Client: The target is a helix-turn-helix DNA binding protein from Bernalvirus.

Target sequence: MHGRYGGSRLASMQTTARMTTTPGTPPAARLVVRRGEVEERKARAGIRTDEELARMAGLHPTQISRVLSGHCDPGTKFVAGILYVFGPDAFEALFDVVDDNADAA

Starting nanobody: QVQLVESGGGMVQPGGSLRLSCAASGFTVSFNGMSWVRRAPGKGPEWVSTIFRIGGLANYADSVKGRFTISRDNAKNTLYLQMNSLKPEDTALYYCAAYAANSRSTHWGQGTQVTVSS

A model of the two together, with the target as the first chain:
């Protein structure tokens, strides 16, 4: 039985996940948005507000505001809308996978 | 290797029109966002317009909205800027820019000079 995430550092995982696993703590993976990368793409494209981005992405302004502020995780419609505007190749640059249970390492 | 080559600049009187072109190689204009950015004498770069990958979405600086039109021709792999009702304050070196989707990298052309004077 492994301890928490950080007991033994024997790696079996990739860069965004912990290298070691503590026993009894399953992964709690979720998708998060990299807000700084979204803001950079807004700036270079002349998109001045989140409301403008929402309109271009086909998203409700409340949804974009809540996801970008960190109050909500990005759902499928948010991801699709953002990639519609900035291109599908932007996925890895704009989103990250985190494991809420990995920080105990 | 990405290369961007602008053309179509020149001298024009106020109220005139010009069409700028940006020929791309090593980069597909239909798959990425592209912009026009201008640099007036003694000033820093000013964003002018962006065309987005999907749907032909476009955005414009307030100073050019209604006068300039960004477009692309996917078959020729070329970005355009149609500039109408030109004013002396539009005088600048105009660059096209191509943005990498998966990084903050930007590719620039050499620029084409637009001069609007009486």
């Amino acid at each position: 039985m492994h301890g928490r995430y950080g007991g033994s550092r024997l790696a079996s995982m990739q860069t965004t996940a912990r290298m070691t696993t503590t026993p009894g703590t399953p992964p709690a993976a979720r998708l998060v948005v990299r807000r700084g990368e979204v803001e950079e793409r807004k700036a270079r494209a002349g998109i001045r507000t989140d409301e403008e981005l929402a309109r271009m992405a086909g998203l409700h302004p409340t949804q974009i505001s809540r996801v970008l502020s960190g109050h909500c995780d990005p759902g499928t419609k948010f991801v699709a809308g953002i990639l519609y505007v900035f291109g599908p190749d932007a996925f890895e640059a704009l989103f990250d996978v985190v494991d809420d249970n990995a920080d105990a390492a | 290797q990405v290369q961007l080559v602008e053309s179509g600049g020149g001298m024009v009187q106020p109220g005139g029109s010009l069409r700028l072109s940006c020929a791309a190689s090593g980069f597909t204009v239909s798959f990425n966002g592209m912009s026009w950015v201008r640099r007036a004498p003694g000033k820093g770069p000013e964003w002018v317009s962006t065309i987005f990958r999907i749907g032909g979405l476009a955005n414009y600086a307030d100073s050019v909205k209604g006068r300039f039109t960004i477009s692309r021709d996917n078959a020729k792999n070329t970005l355009y800027l149609q500039m109408n009702s030109l004013k002396p304050e539009d005088t600048a070196l105009y660059y096209c820019a191509a943005y990498a989707a998966n990084s903050r990298s930007t590719h620039w052309g050499q620029g084409t000079q637009v001069t609007v004077s009486s």

Consultant: All structures and binding effects discussed here are predictions, not measurements.

Client: Numbering each chain sequentially, what does A100→S in the binder's CDR3 do?

Consultant: It is predicted to weaken binding greatly. A100 hydrogen-bonds through its backbone to target R44, whereas the serine variant has no reliable placement on the target. Serine could form the same backbone bond, so that contact doesn't explain the loss. The start remains the running best.

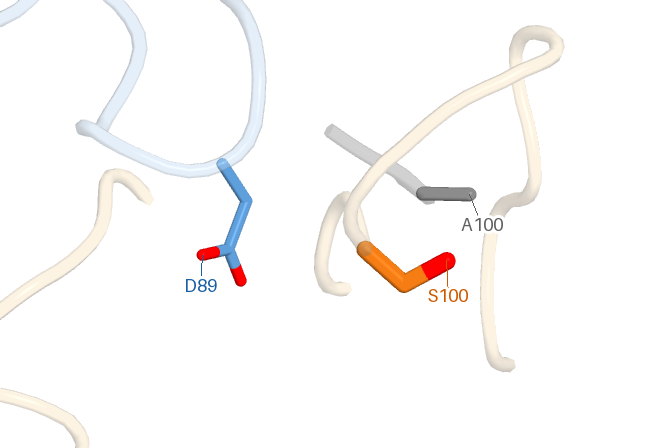
A100→S near target D89, with the old side chain gray, the new one orange and the target blue. Throughout, dashed lines are the polar contacts of just the one model drawn; only those that persist from model to model count as bonds in the text.

Client: What about N59→L in CDR2?

Consultant: Computed binding goes down sharply. N59 hydrogen-bonds to target E52 and the backbone of target G46. Leucine's side chain can do neither, which may be why no dependable complex emerges.

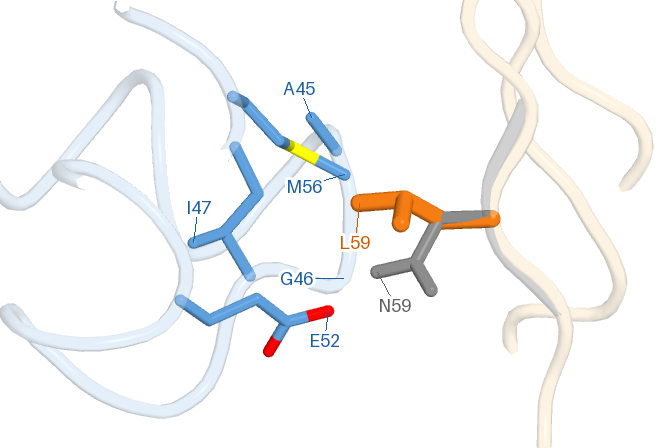
N59→L overlaid on the earlier design's pose, with target A45, G46, I47, E52 and M56.

Client: And R53→E, in the same loop?

Consultant: That is predicted to be very damaging. R53 rests against target P88, while the glutamate variant finds no convincing fit. Repulsion from nearby target D89 is a plausible cause.

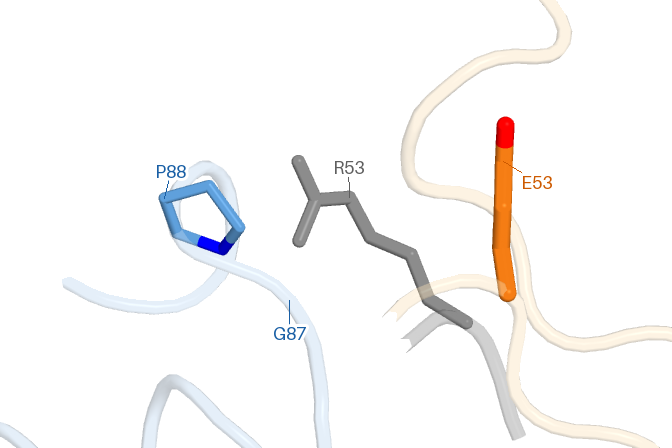
R53→E beside target G87 and P88.

Client: How does Y99→W in CDR3 fare?

Consultant: It is predicted to strengthen binding and becomes the running best. Tyrosine lies against target R44 and hydrogen-bonds to its backbone. Tryptophan gives up the bond but covers both R44 and target A45, so its broader ring probably repays the loss. Elsewhere, binder F52 and L57 gain hydrophobic contacts, while binder A101 and S103 lose some of their hold.

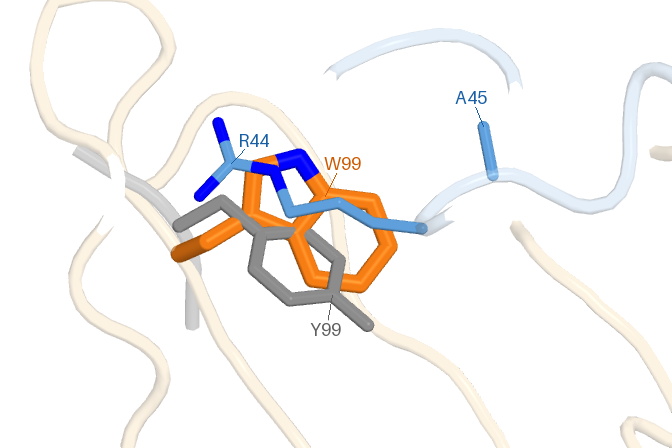
Y99→W with target R44 and A45.

Client: What happens with R104→W, further along CDR3?

Consultant: Computed binding drops steeply. R104 forms a salt bridge with target E37 and leans on target E40; with tryptophan, the binder's placement becomes uncertain. This acidic patch seems to want a positive partner, even with target R41 close by.

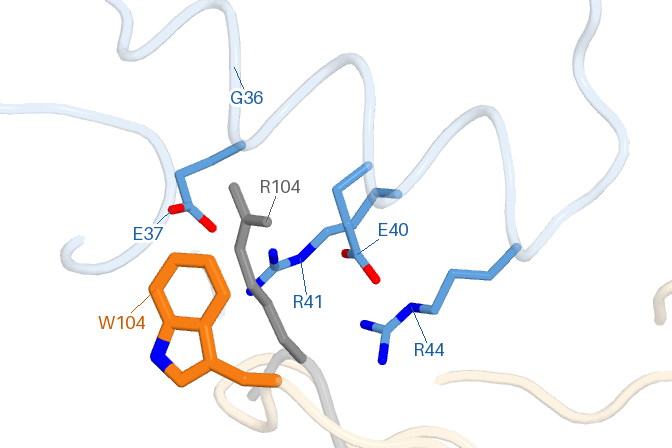
R104→W overlaid on the earlier design's pose, with target E37, E40, R41 and R44.

Client: And I54→F in CDR2?

Consultant: Computed binding goes up, and F54 joins W99 in the running best. Both side chains contact target Y84 and P88, but a flat aromatic ring may fit those two rings better. Binder A101 also regains contact with target D89, while binder F52 loses target F86.

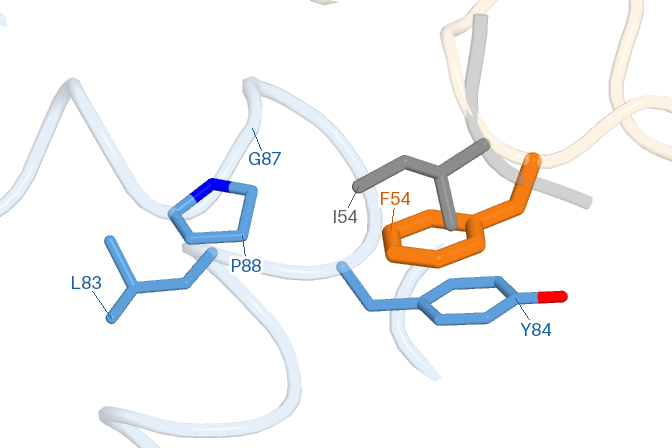
I54→F with target L83, Y84, G87 and P88.

Client: What does A58→T in CDR2 do?

Consultant: It is predicted to be tolerated, without benefit, and isn't carried forward. Alanine has no lasting contact with the target, and threonine only grazes target M56.

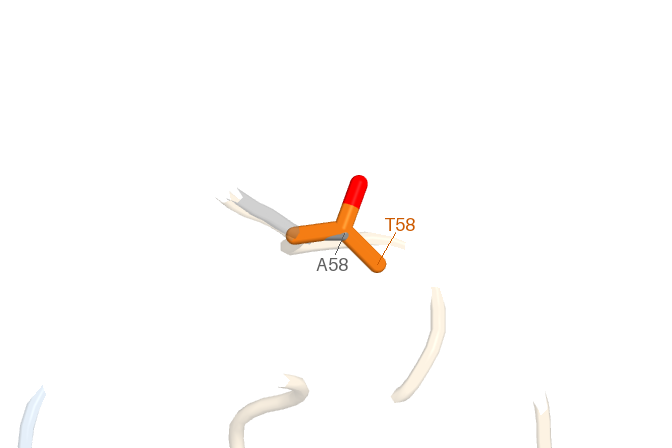
A58→T, with no target residue close enough to draw.

Client: How about R53→P?

Consultant: Computed binding is about level, so arginine stays. Proline trades contact with target P88 for target F86 and G87, and binder N59 gains a hydrogen bond to the backbone of target A45. A positive charge at 53 thus appears dispensable in this design.

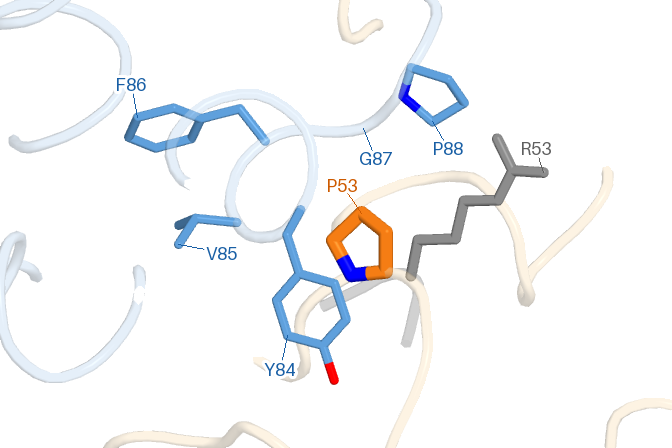
R53→P alongside target Y84 through P88.

Client: And R104→K?

Consultant: This mutation is predicted to weaken binding. Lysine keeps both the salt bridge to target E37 and the contact with target E40, and binder R53 even gains a salt bridge to target D89. The contacts don't explain the decline, though arginine's broader charged group may suit the patch better.

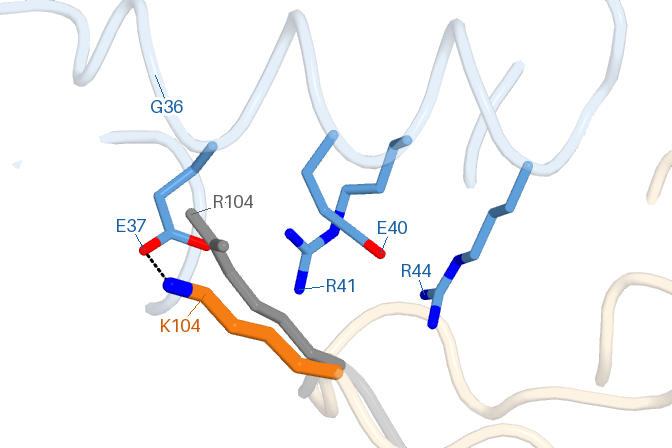
R104→K with target E37, E40, R41 and R44.

Client: What comes of G33→I in CDR1?

Consultant: It is predicted to be advantageous, so the running best now carries I33, F54 and W99. Glycine makes no stable contact, whereas isoleucine reaches target F86, plausibly filling a hydrophobic gap. Other contacts shift too: binder R53 moves from target P88 to G87 and forms a salt bridge with target D89, while binder A100 loses its backbone bond to target R44.

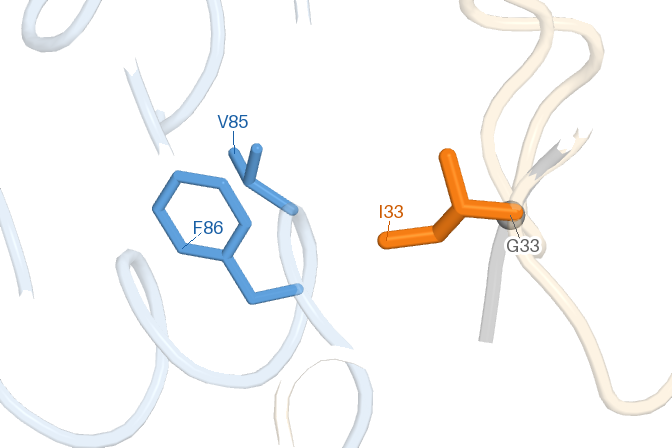
G33→I with target V85 and F86.

Client: What does A58→T do on this background?

Consultant: Computed binding is essentially unchanged, and alanine stays. Neither residue holds a contact with the target. Binder L57 picks up target V85 and binder N59 swaps a hydrogen-bond partner, with no evident net benefit.

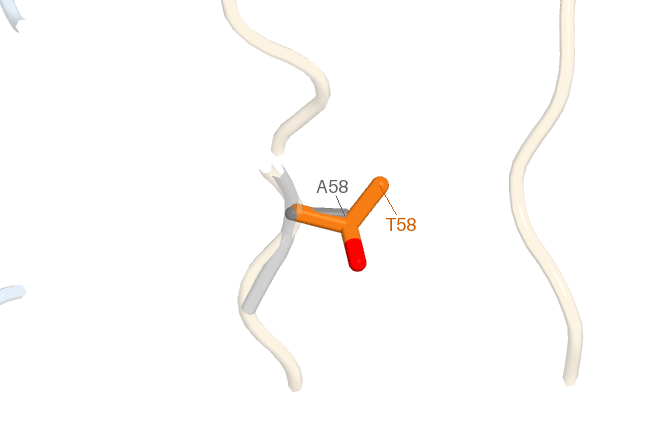
A58→T, with no target residue within drawing range.

Client: And S103→I in CDR3?

Consultant: Predicted binding goes down. Isoleucine keeps serine's backbone bond to target R44 and adds packing against target E40, R41 and R44. However, binder R104 loses its contact with E40, and binder S105 its backbone bond to R44. The extra bulk may unsettle these neighbours.

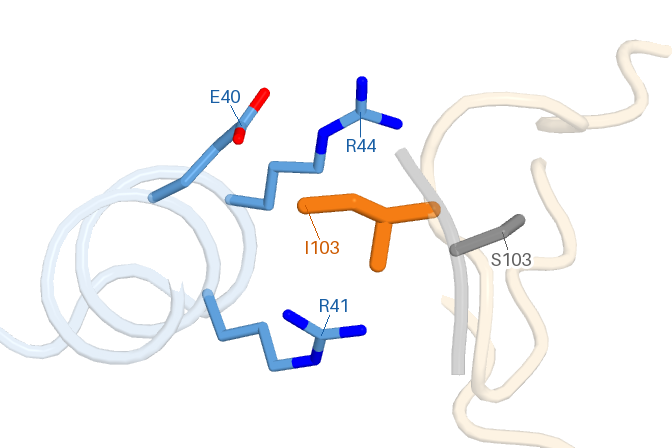
S103→I among target E40, R41 and R44.

Client: How does I33→H compare?

Consultant: It is predicted to be damaging. Histidine still touches target F86 and adds a hydrogen bond to its backbone. But among other shifts, binder W99 loses target R41, and binder T50 moves its hydrogen bond from the backbone of target A45 to that of R44. The polar ring may fit less comfortably than isoleucine despite the added bond.

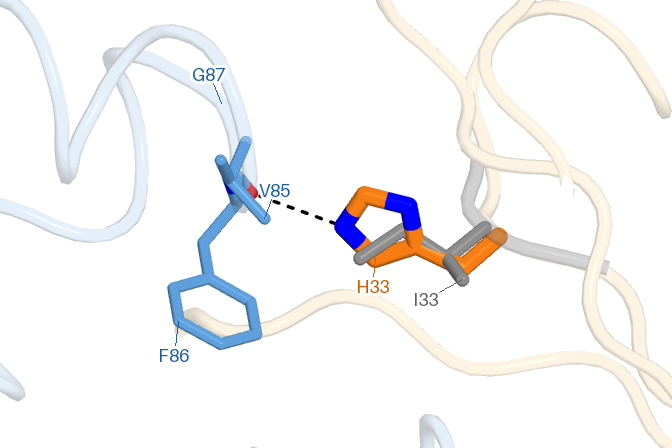
I33→H with target V85, F86 and G87.

Client: What about R53→W?

Consultant: Computed binding falls. Tryptophan keeps the contact with target G87 and adds target P88, but the salt bridge to target D89 goes, and binder F54 loses P88. Either the missing charge or competition with F54 could be responsible.

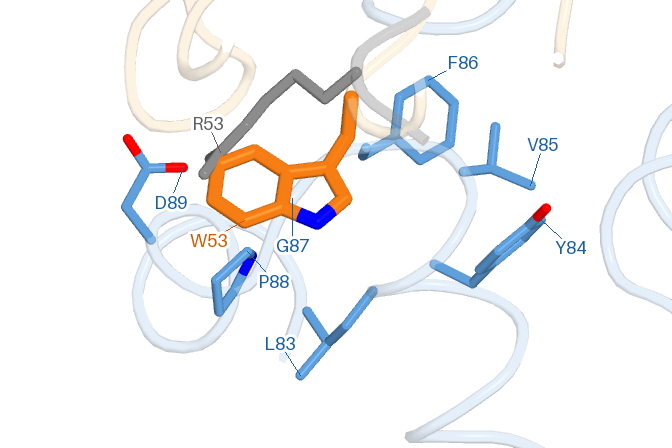
R53→W alongside target L83 through D89.

Client: And L57→M in CDR2?

Consultant: The variant is predicted to be neutral, so leucine stays. Both residues lie against target M56. Methionine also reaches target Y84, apparently to little effect.

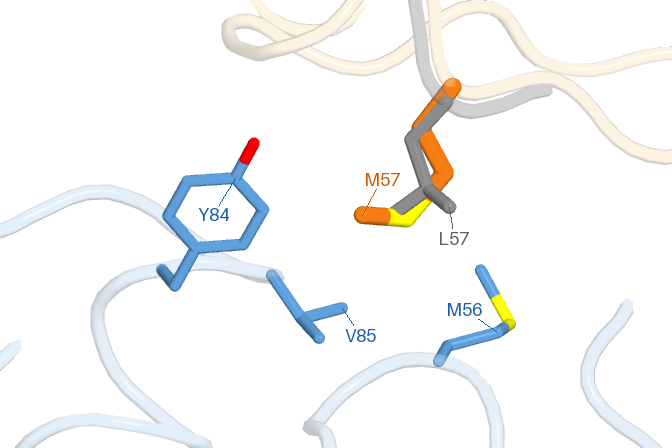
L57→M with target M56, Y84 and V85.

Client: What does W99→K do?

Consultant: It is predicted to weaken binding severely. In the running best, W99 spreads across target R41, R44 and A45, while the lysine variant has no trustworthy bound arrangement. Removing the ring and putting a positive charge beside two arginines probably both hurt.

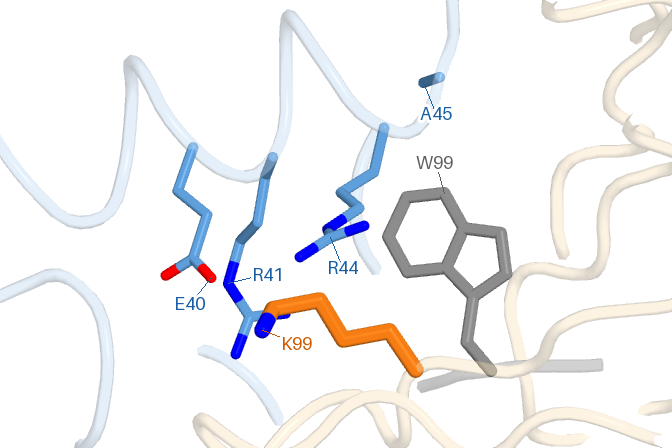
W99→K with target E40, R41, R44 and A45.

Client: How about N102→Y in CDR3?

Consultant: Computed binding holds steady, and the mutation isn't kept. Asparagine only brushes target R41, D89, A90 and A93. Tyrosine settles against D89, but that firmer contact seems to add little.

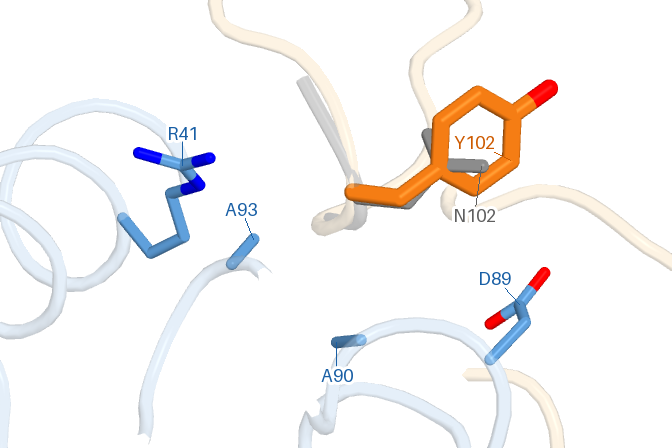
N102→Y with target R41, D89, A90 and A93.

Client: And T106→Y, also in CDR3?

Consultant: That is predicted to be highly damaging. Threonine hydrogen-bonds to target R44, whereas tyrosine merely rests against it. Despite some new contacts elsewhere, binder R53 loses its salt bridge, binder L57 loses target M56, and binder W99 loses target A45. The large ring may shift the binder across the whole site.

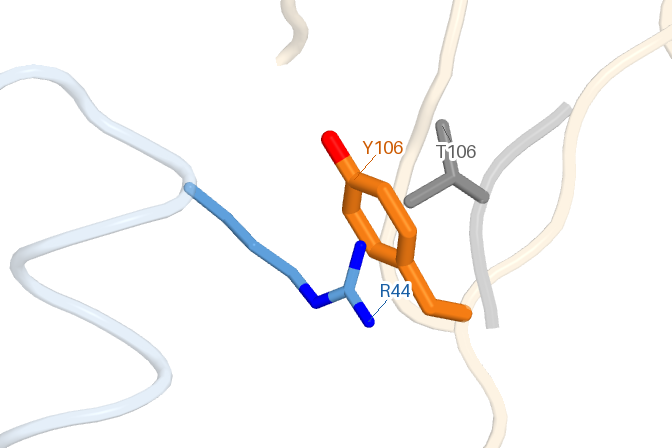
T106→Y beside target R44.

Client: Which design comes out best overall?

Consultant: The one combining G33→I, I54→F and Y99→W. It is predicted to bind far better than the start, with a confidently modelled interface.

Its sequence: QVQLVESGGGMVQPGGSLRLSCAASGFTVSFNIMSWVRRAPGKGPEWVSTIFRFGGLANYADSVKGRFTISRDNAKNTLYLQMNSLKPEDTALYYCAAWAANSRSTHWGQGTQVTVSS

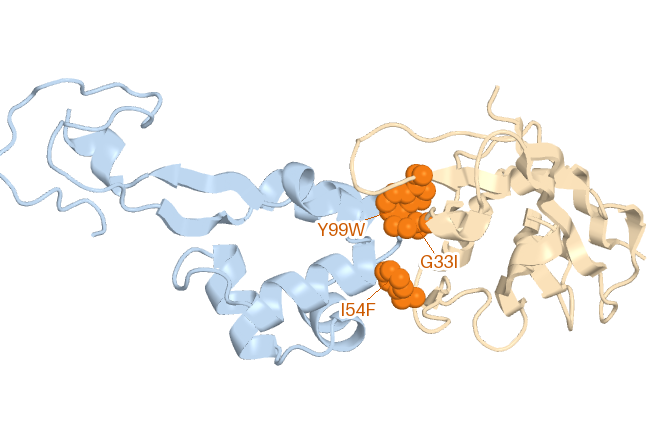
The final complex, target pale blue and binder pale orange, with binder I33, F54 and W99 as orange spheres.

Client: So what does this target want from a binder?

Consultant: The predictions favor hydrophobic side chains at three binder positions: tryptophan at 99 across target R41, R44 and A45, phenylalanine at 54 against target Y84 and P88, and isoleucine at 33 against target F86. Binder W47, T50 and F52 also gather around target A45, though no variant tests them.

Around that packing, they favor specific polar partners: asparagine at binder 59 for the target backbone near G46, arginine at 104 for target E37, and threonine at 106 for target R44. Alanine at binder 100 and serine at 103 both outperform the larger replacements tried. Arginine at binder 53 pairs with target D89, although proline does about as well before I33 is present. Binder positions 57, 58 and 102 accept the mutations tried without gain.

The predictions argue against a negative charge at binder 53, a positive one at 99, and added bulk at 103 or 106. They also caution against judging a mutation by its own new contacts, since several variants add some, lose others elsewhere and fare worse.